Substitutions in a minibinder against a cyclase

Let us begin with the surface that the binder covers. Our target is a cyclase, and the site is a largely hydrophobic patch, built from stretches of helix and the loops around them. It offers leucine, isoleucine, methionine and aromatic side chains to pack against, along with some exposed backbone for hydrogen bonding. Across it lies a minibinder of 63 residues, folded into three helices.

Here is the cyclase: MSTEDNKRLVRRLYDEGFKFSAMDEFFSPDLVYHDPPPIPGLKPGLEAIKQTFRAFASAAPEGNPVIHDLIAEGDRVVVRMTAAGMHTGELFGVPPTGKRLEMTGIVIYRFEGGKIIERWAQHDFLGLMYQLGLLSTNRHEPSPHPDQREPSAAIKAED

And here is the starting binder: MSYEEEMARRIREIKEEVAKEPTEEMRKSLFVAKLAKIFGDPSLLAAARREYDEAAERRRAAQ

Every structure and every effect on binding that I describe comes from computational prediction rather than laboratory measurement.

At the start, the binder's first helix runs from target I39 and A55 toward target F92. Its second helix covers target F92, M129 and L134, and its third lies along target L126 and Y130, also meeting the target's C-terminal tail. We compare each mutant with the working design, meaning the best binder so far.

We start with R60L, and the binder is predicted to hold the target about as firmly. Binder position 60 is near the end of the third helix, where neither arginine nor leucine keeps up a contact with the target. The binder shifts, separating its L30 from target I155 and its Y52 from target S152, apparently at little cost. We keep the starting design.

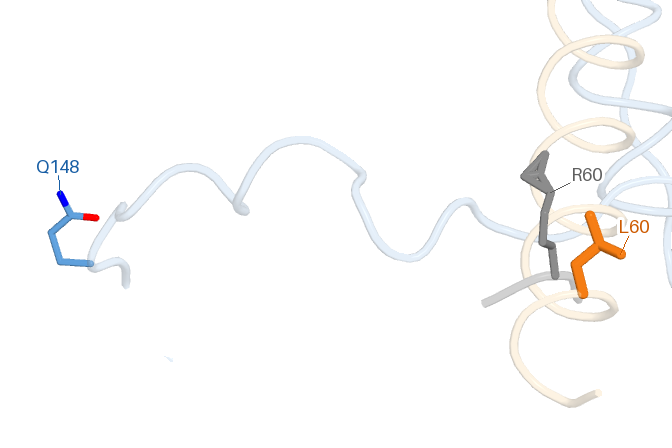
R60L near target Q148, with the old side chain in gray, the new one in orange and the target residue in blue. Only one of the repeated predictions is pictured each time, with dashes for its possible hydrogen bonds; some don't hold up in repeat predictions, and the text doesn't count them.

The R58K mutant brings no real gain or loss in predicted binding. This third-helix arginine only grazes target H140 and E141, and lysine, with the same charge, finds no lasting partner. Binder R49 and Y52 also give up some packing against the target's tail. The working design stays as it is.

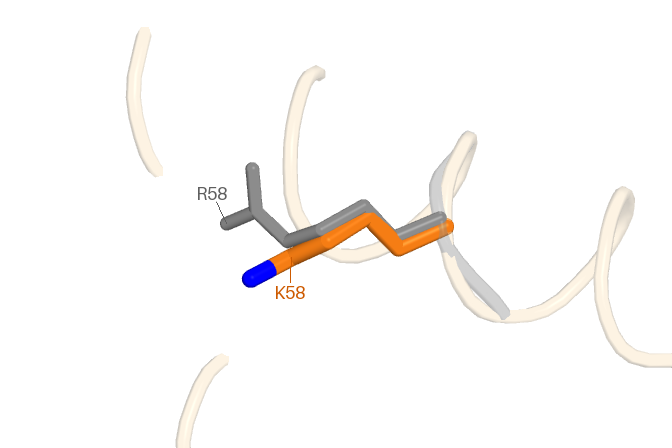
R58K, with the old binder laid onto the new pose and no target residue near enough to draw.

The K28F mutant, set against the working design, is predicted to be a far weaker binder. Binder K28, in the second helix, donates a hydrogen bond to the backbone of target G133. Phenylalanine cannot do that, and it puts a rigid ring where there was a flexible chain. That is a plausible cause, although the mutant cannot be placed reliably enough to inspect its contacts. Lysine stays.

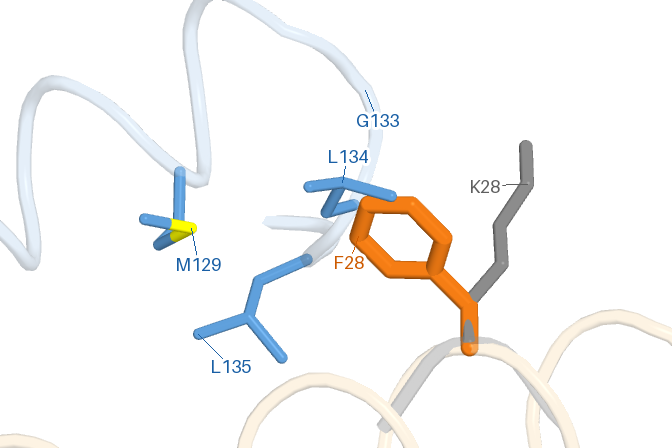
K28F laid onto the earlier design's pose, beside target M129, G133, L134 and L135.

Now we change the first helix by E4L, and the computed result is no net effect on binding. The glutamate rests against target A55, while leucine reaches both A55 and Q51. So touching more of the target does not automatically help, and we leave this substitution behind.

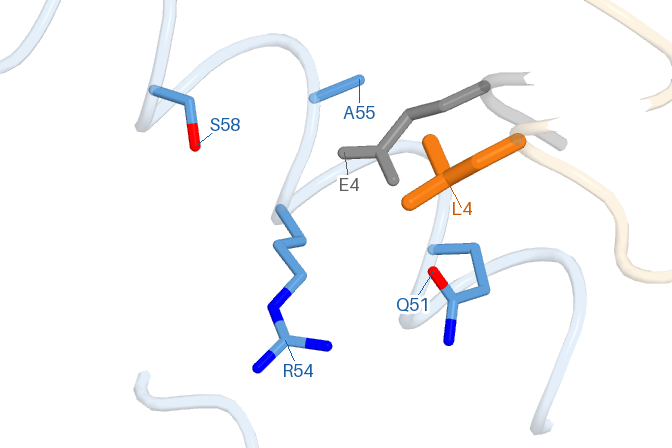
E4L beside target Q51, R54, A55 and S58.

With Y52S and R58N together, the binder is expected to hold the target far less firmly. Both sit in the third helix, where Y52 lies against target S152 and I155 and R58 only brushes the target. The mutant has no dependable binding position. I suspect the loss of the large tyrosine ring, since serine offers so little packing surface, but the pair does not let us separate the two effects. We take neither.

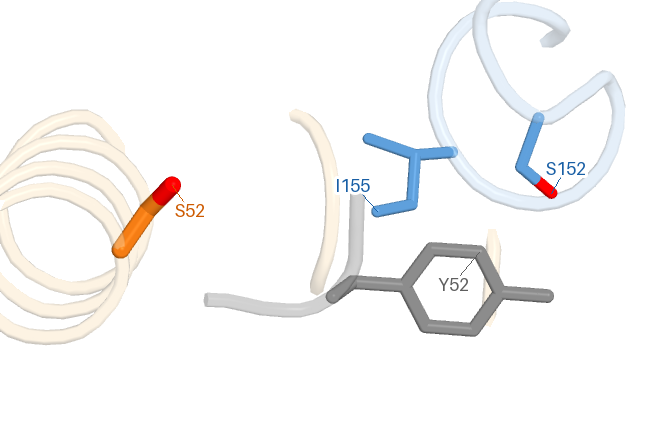
Y52S laid onto the earlier design's pose, with target S152 and I155.

The E51H mutant is a keeper, predicted to bind the target far better. Binder E51, in the third helix, hydrogen bonds to target Y130 and touches target L135. Histidine preserves both interactions and also packs against Y130, while the binder adjusts its position. The likely advantage is that a compact, mostly neutral ring can still form the hydrogen bond, and suits these hydrophobic neighbors better than a charged carboxylate does. This becomes our working design.

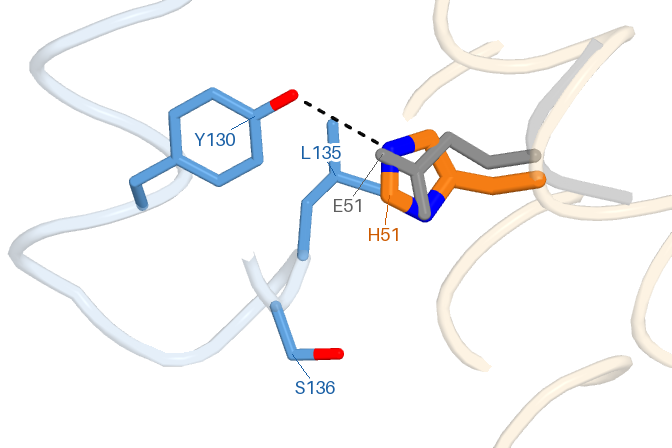
E51H with target Y130, L135 and S136.

The mutant combining I11H and Y52N, compared with that design, is a far weaker binder in the prediction. Binder I11, in the first helix, leans on target F92, and binder Y52 still meets target S152 and I155. Both substitutions replace good packing surface with something more polar, so either could be responsible, and the modelled complex is too uncertain to tell us more. We discard both.

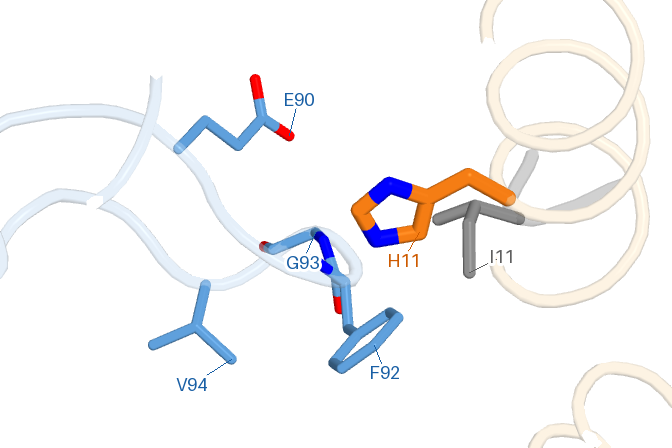
I11H laid onto the earlier design's pose, near target E90, F92, G93 and V94.

Next we change the binder by E6Y, and what follows is a large predicted impairment. Binder E6, in the first helix, lies against I39 and L42 in a target loop. Tyrosine might seem a reasonable partner for those hydrophobic residues, yet the mutant finds no convincing placement, and the contacts do not explain why. The working design is unchanged.

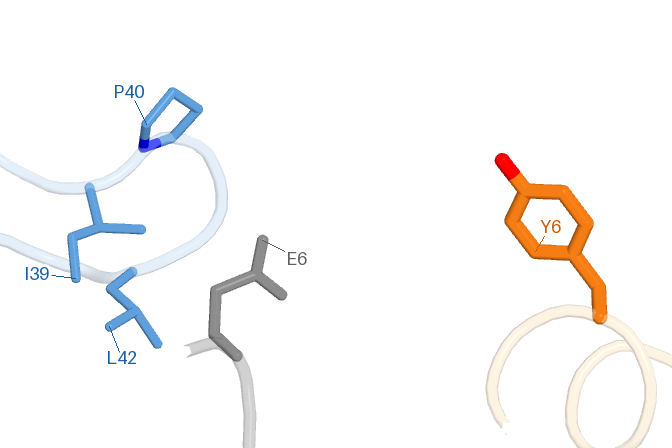
E6Y laid onto the earlier design's pose, with target I39, P40 and L42.

With H51W, the modelled binder holds the target far less firmly. Histidine fits against target Y130 and L135 while hydrogen bonding to the tyrosine. With tryptophan, we can no longer say with confidence where the binder sits. Its double ring may be too large, or may present its nitrogen in an unsuitable direction for the bond that both glutamate and histidine make. We retain H51.

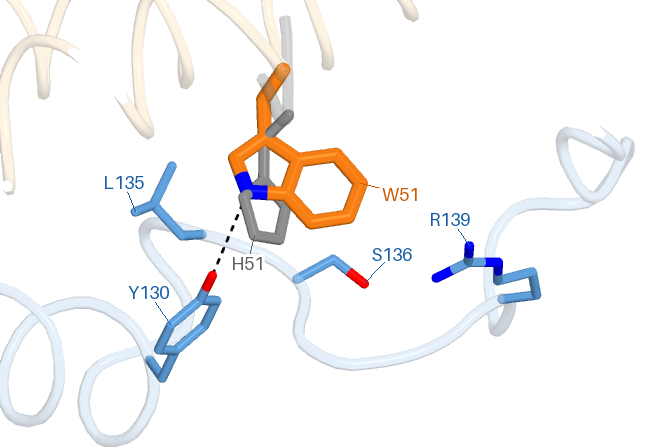
H51W with target Y130, L135, S136 and R139.

The Y3F mutant is one to drop, as it is predicted to bind worse. Near the start of the first helix, either ring nestles among target I39, L42, Q51, T52 and A55, and the backbone hydrogen bond to Q51 survives too. Elsewhere, binder E6 loses touch with target L42. The tyrosine hydroxyl therefore seems to matter, although the contacts at position 3 itself do not show how.

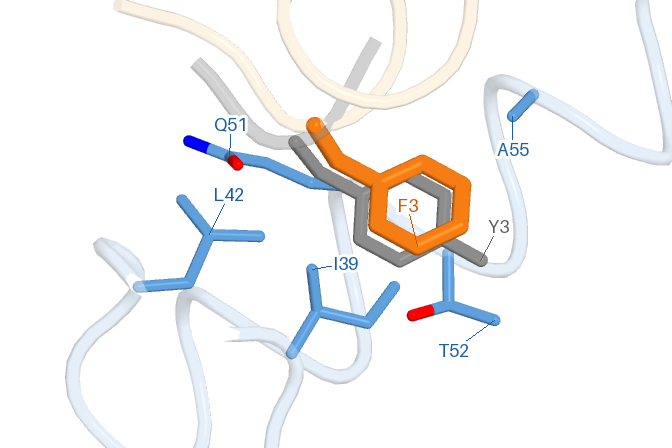
Y3F among target I39, L42, Q51, T52 and A55.

The mutant carrying E6Y and R10K, set against the working design, is predicted to be a stronger binder. Where glutamate met target I39 and L42, Y6 now meets I39 and P40, and aromatic rings often pack well on proline. Binder position 10, a turn along the first helix, has no persistent target contact as either arginine or lysine. The binder shifts, bringing its M7 onto target F92, while its Y3 leaves target L42 and its K15 stops packing against target G93.

Remember that E6Y alone is strongly disfavored. Lysine at position 10 changes that verdict, perhaps by letting the helix settle differently, but we have not seen R10K alone and cannot say what the tyrosine adds. We carry both forward.

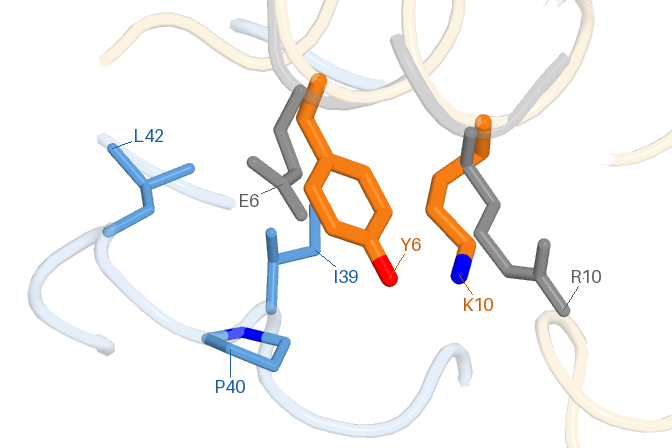
E6Y and R10K with target I39, P40 and L42.

We now alter the second helix by F31L, with essentially no net effect on computed binding. Phenylalanine and leucine both rest on target L134, and in the mutant, binder K15 regains its packing against target G93. This suggests that a hydrophobic side chain is enough here, with or without a ring. The working design keeps F31.

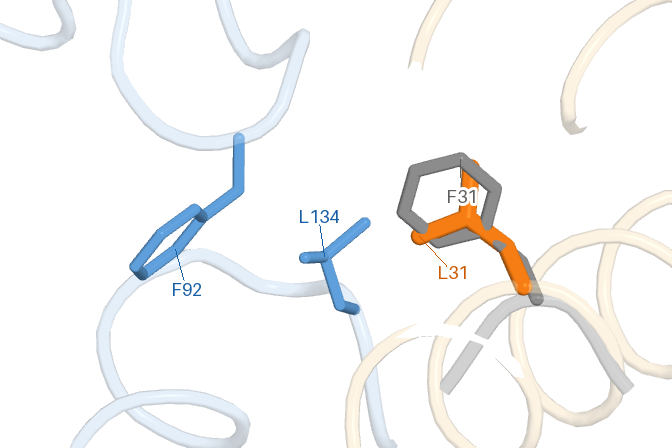
F31L beside target F92 and L134.

With F39L, the binder is predicted to hold the target more firmly. This second-helix position touches target F92 and F125 both before and after the substitution. The new interaction is some distance away, a hydrogen bond between the backbones of binder M1 and target G41. Perhaps the smaller leucine fits more easily against the target's rings and lets the rest of the binder seat better. L39 joins the working design.

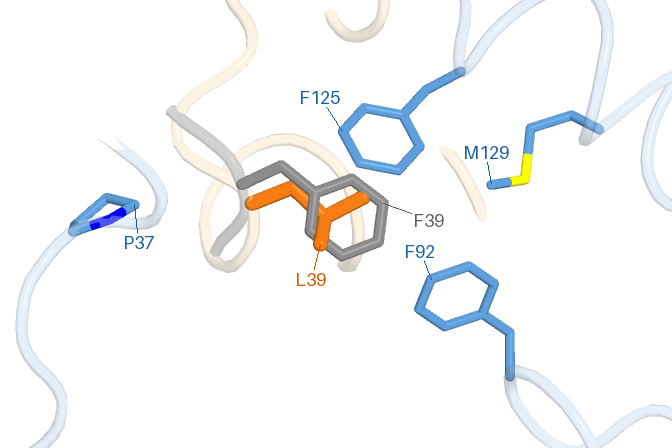
F39L with target P37, F92, F125 and M129.

The mutant with Y3H and D41I is one we drop, since its predicted binding is far worse. Histidine at binder position 3 still touches target I39 and Q51 and picks up L42 and A48, but loses T52, A55 and the backbone hydrogen bond to Q51. In a binder loop, D41 only skims target H123 and F125, whereas isoleucine settles against F125.

The effects spread. Binder Y6 trades target P40 for L42, binder M7 leaves target F92, and the bond from binder M1 to target G41 disappears, although binder D53 gains a hydrogen bond to the backbone of target S152. A disturbed first helix is a reasonable explanation, but neither substitution is tested alone.

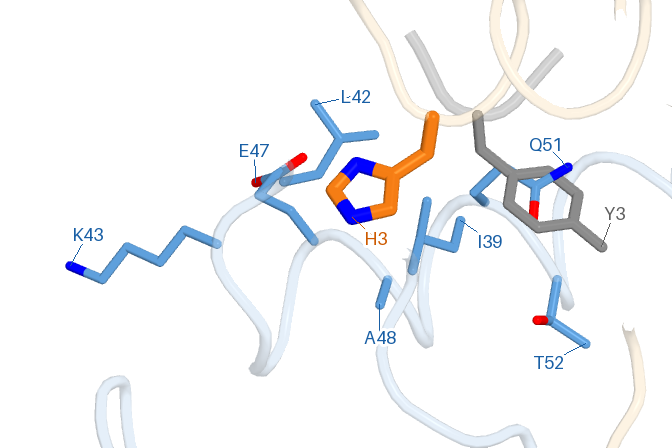
Y3H with target residues including I39, L42, A48, Q51 and T52.

The R58D mutant, next to the working design, is predicted to be a roughly equivalent binder. Arginine makes only glancing contact with target R139, which carries the same charge. Aspartate forms a salt bridge with it, and the binder shifts. Why no benefit? At the edge of an interface, water competes for charged groups, so the bridge may be worth very little. We stay with R58.

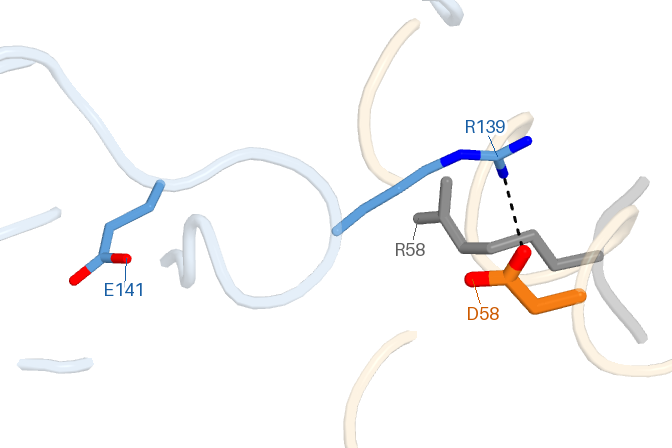
R58D with target R139 and E141.

We change the third helix by A47K, and predicted binding is severely impaired. The small alanine sits against target L126. Lysine makes no sustained contact with the target, and the binder moves. Most likely a long, charged side chain is hard to accommodate where the helix comes close to a hydrophobic surface. We keep alanine.

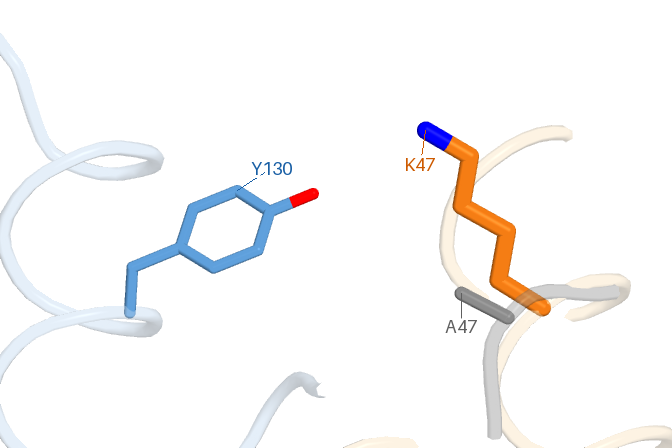
A47K near target Y130, with the old binder laid onto the new pose.

The best design overall therefore carries E6Y, R10K, F39L and E51H. It is predicted to bind far better than the starting design, and its interface is modelled with confidence.

Here is its sequence: MSYEEYMARKIREIKEEVAKEPTEEMRKSLFVAKLAKILGDPSLLAAARRHYDEAAERRRAAQ

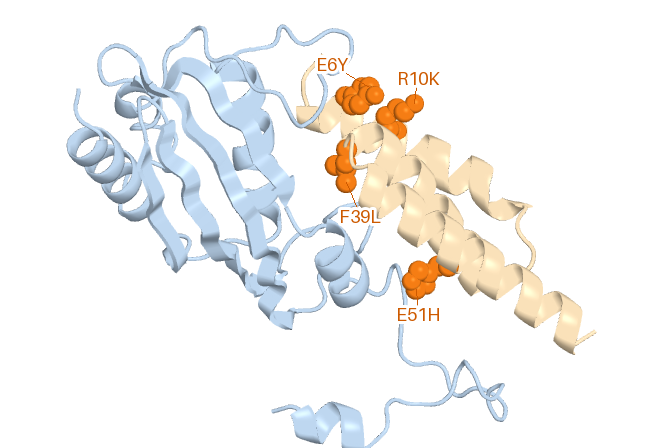
The whole final complex, with the target in pale blue, the binder in pale orange and the side chains changed by E6Y, R10K, F39L and E51H as orange spheres.

So what does this cyclase want from a binder? The predictions favor a hydrophobic center, with binder M7, I11, L35 and L39 around target F92, binder F31 and V32 on target L134, and binder L44 and A47 on target L126. Within it, they prefer leucine to phenylalanine at 39, accept either at 31, and strongly prefer alanine to lysine at 47. Around that center, they favor binder residues that combine packing with hydrogen bonding: tyrosine at 3 against target Q51, lysine at 28 reaching the backbone of target G133, and especially histidine at 51 against target Y130. Tyrosine at 6, lying on target I39 and P40, is favored here only in company with lysine at 10.

The predictions argue against phenylalanine at binder position 28, tryptophan at 51, and removing the hydroxyl of Y3. They also suggest caution about making I11 or Y52 more polar, though that evidence comes from paired substitutions, and Y52 is outside the final interface. And they give little reward for the changes at peripheral positions 4, 58 and 60, even a new salt bridge. What they favor most is a side chain sized to fit the hydrophobic surface while keeping the hydrogen bonds at its rim.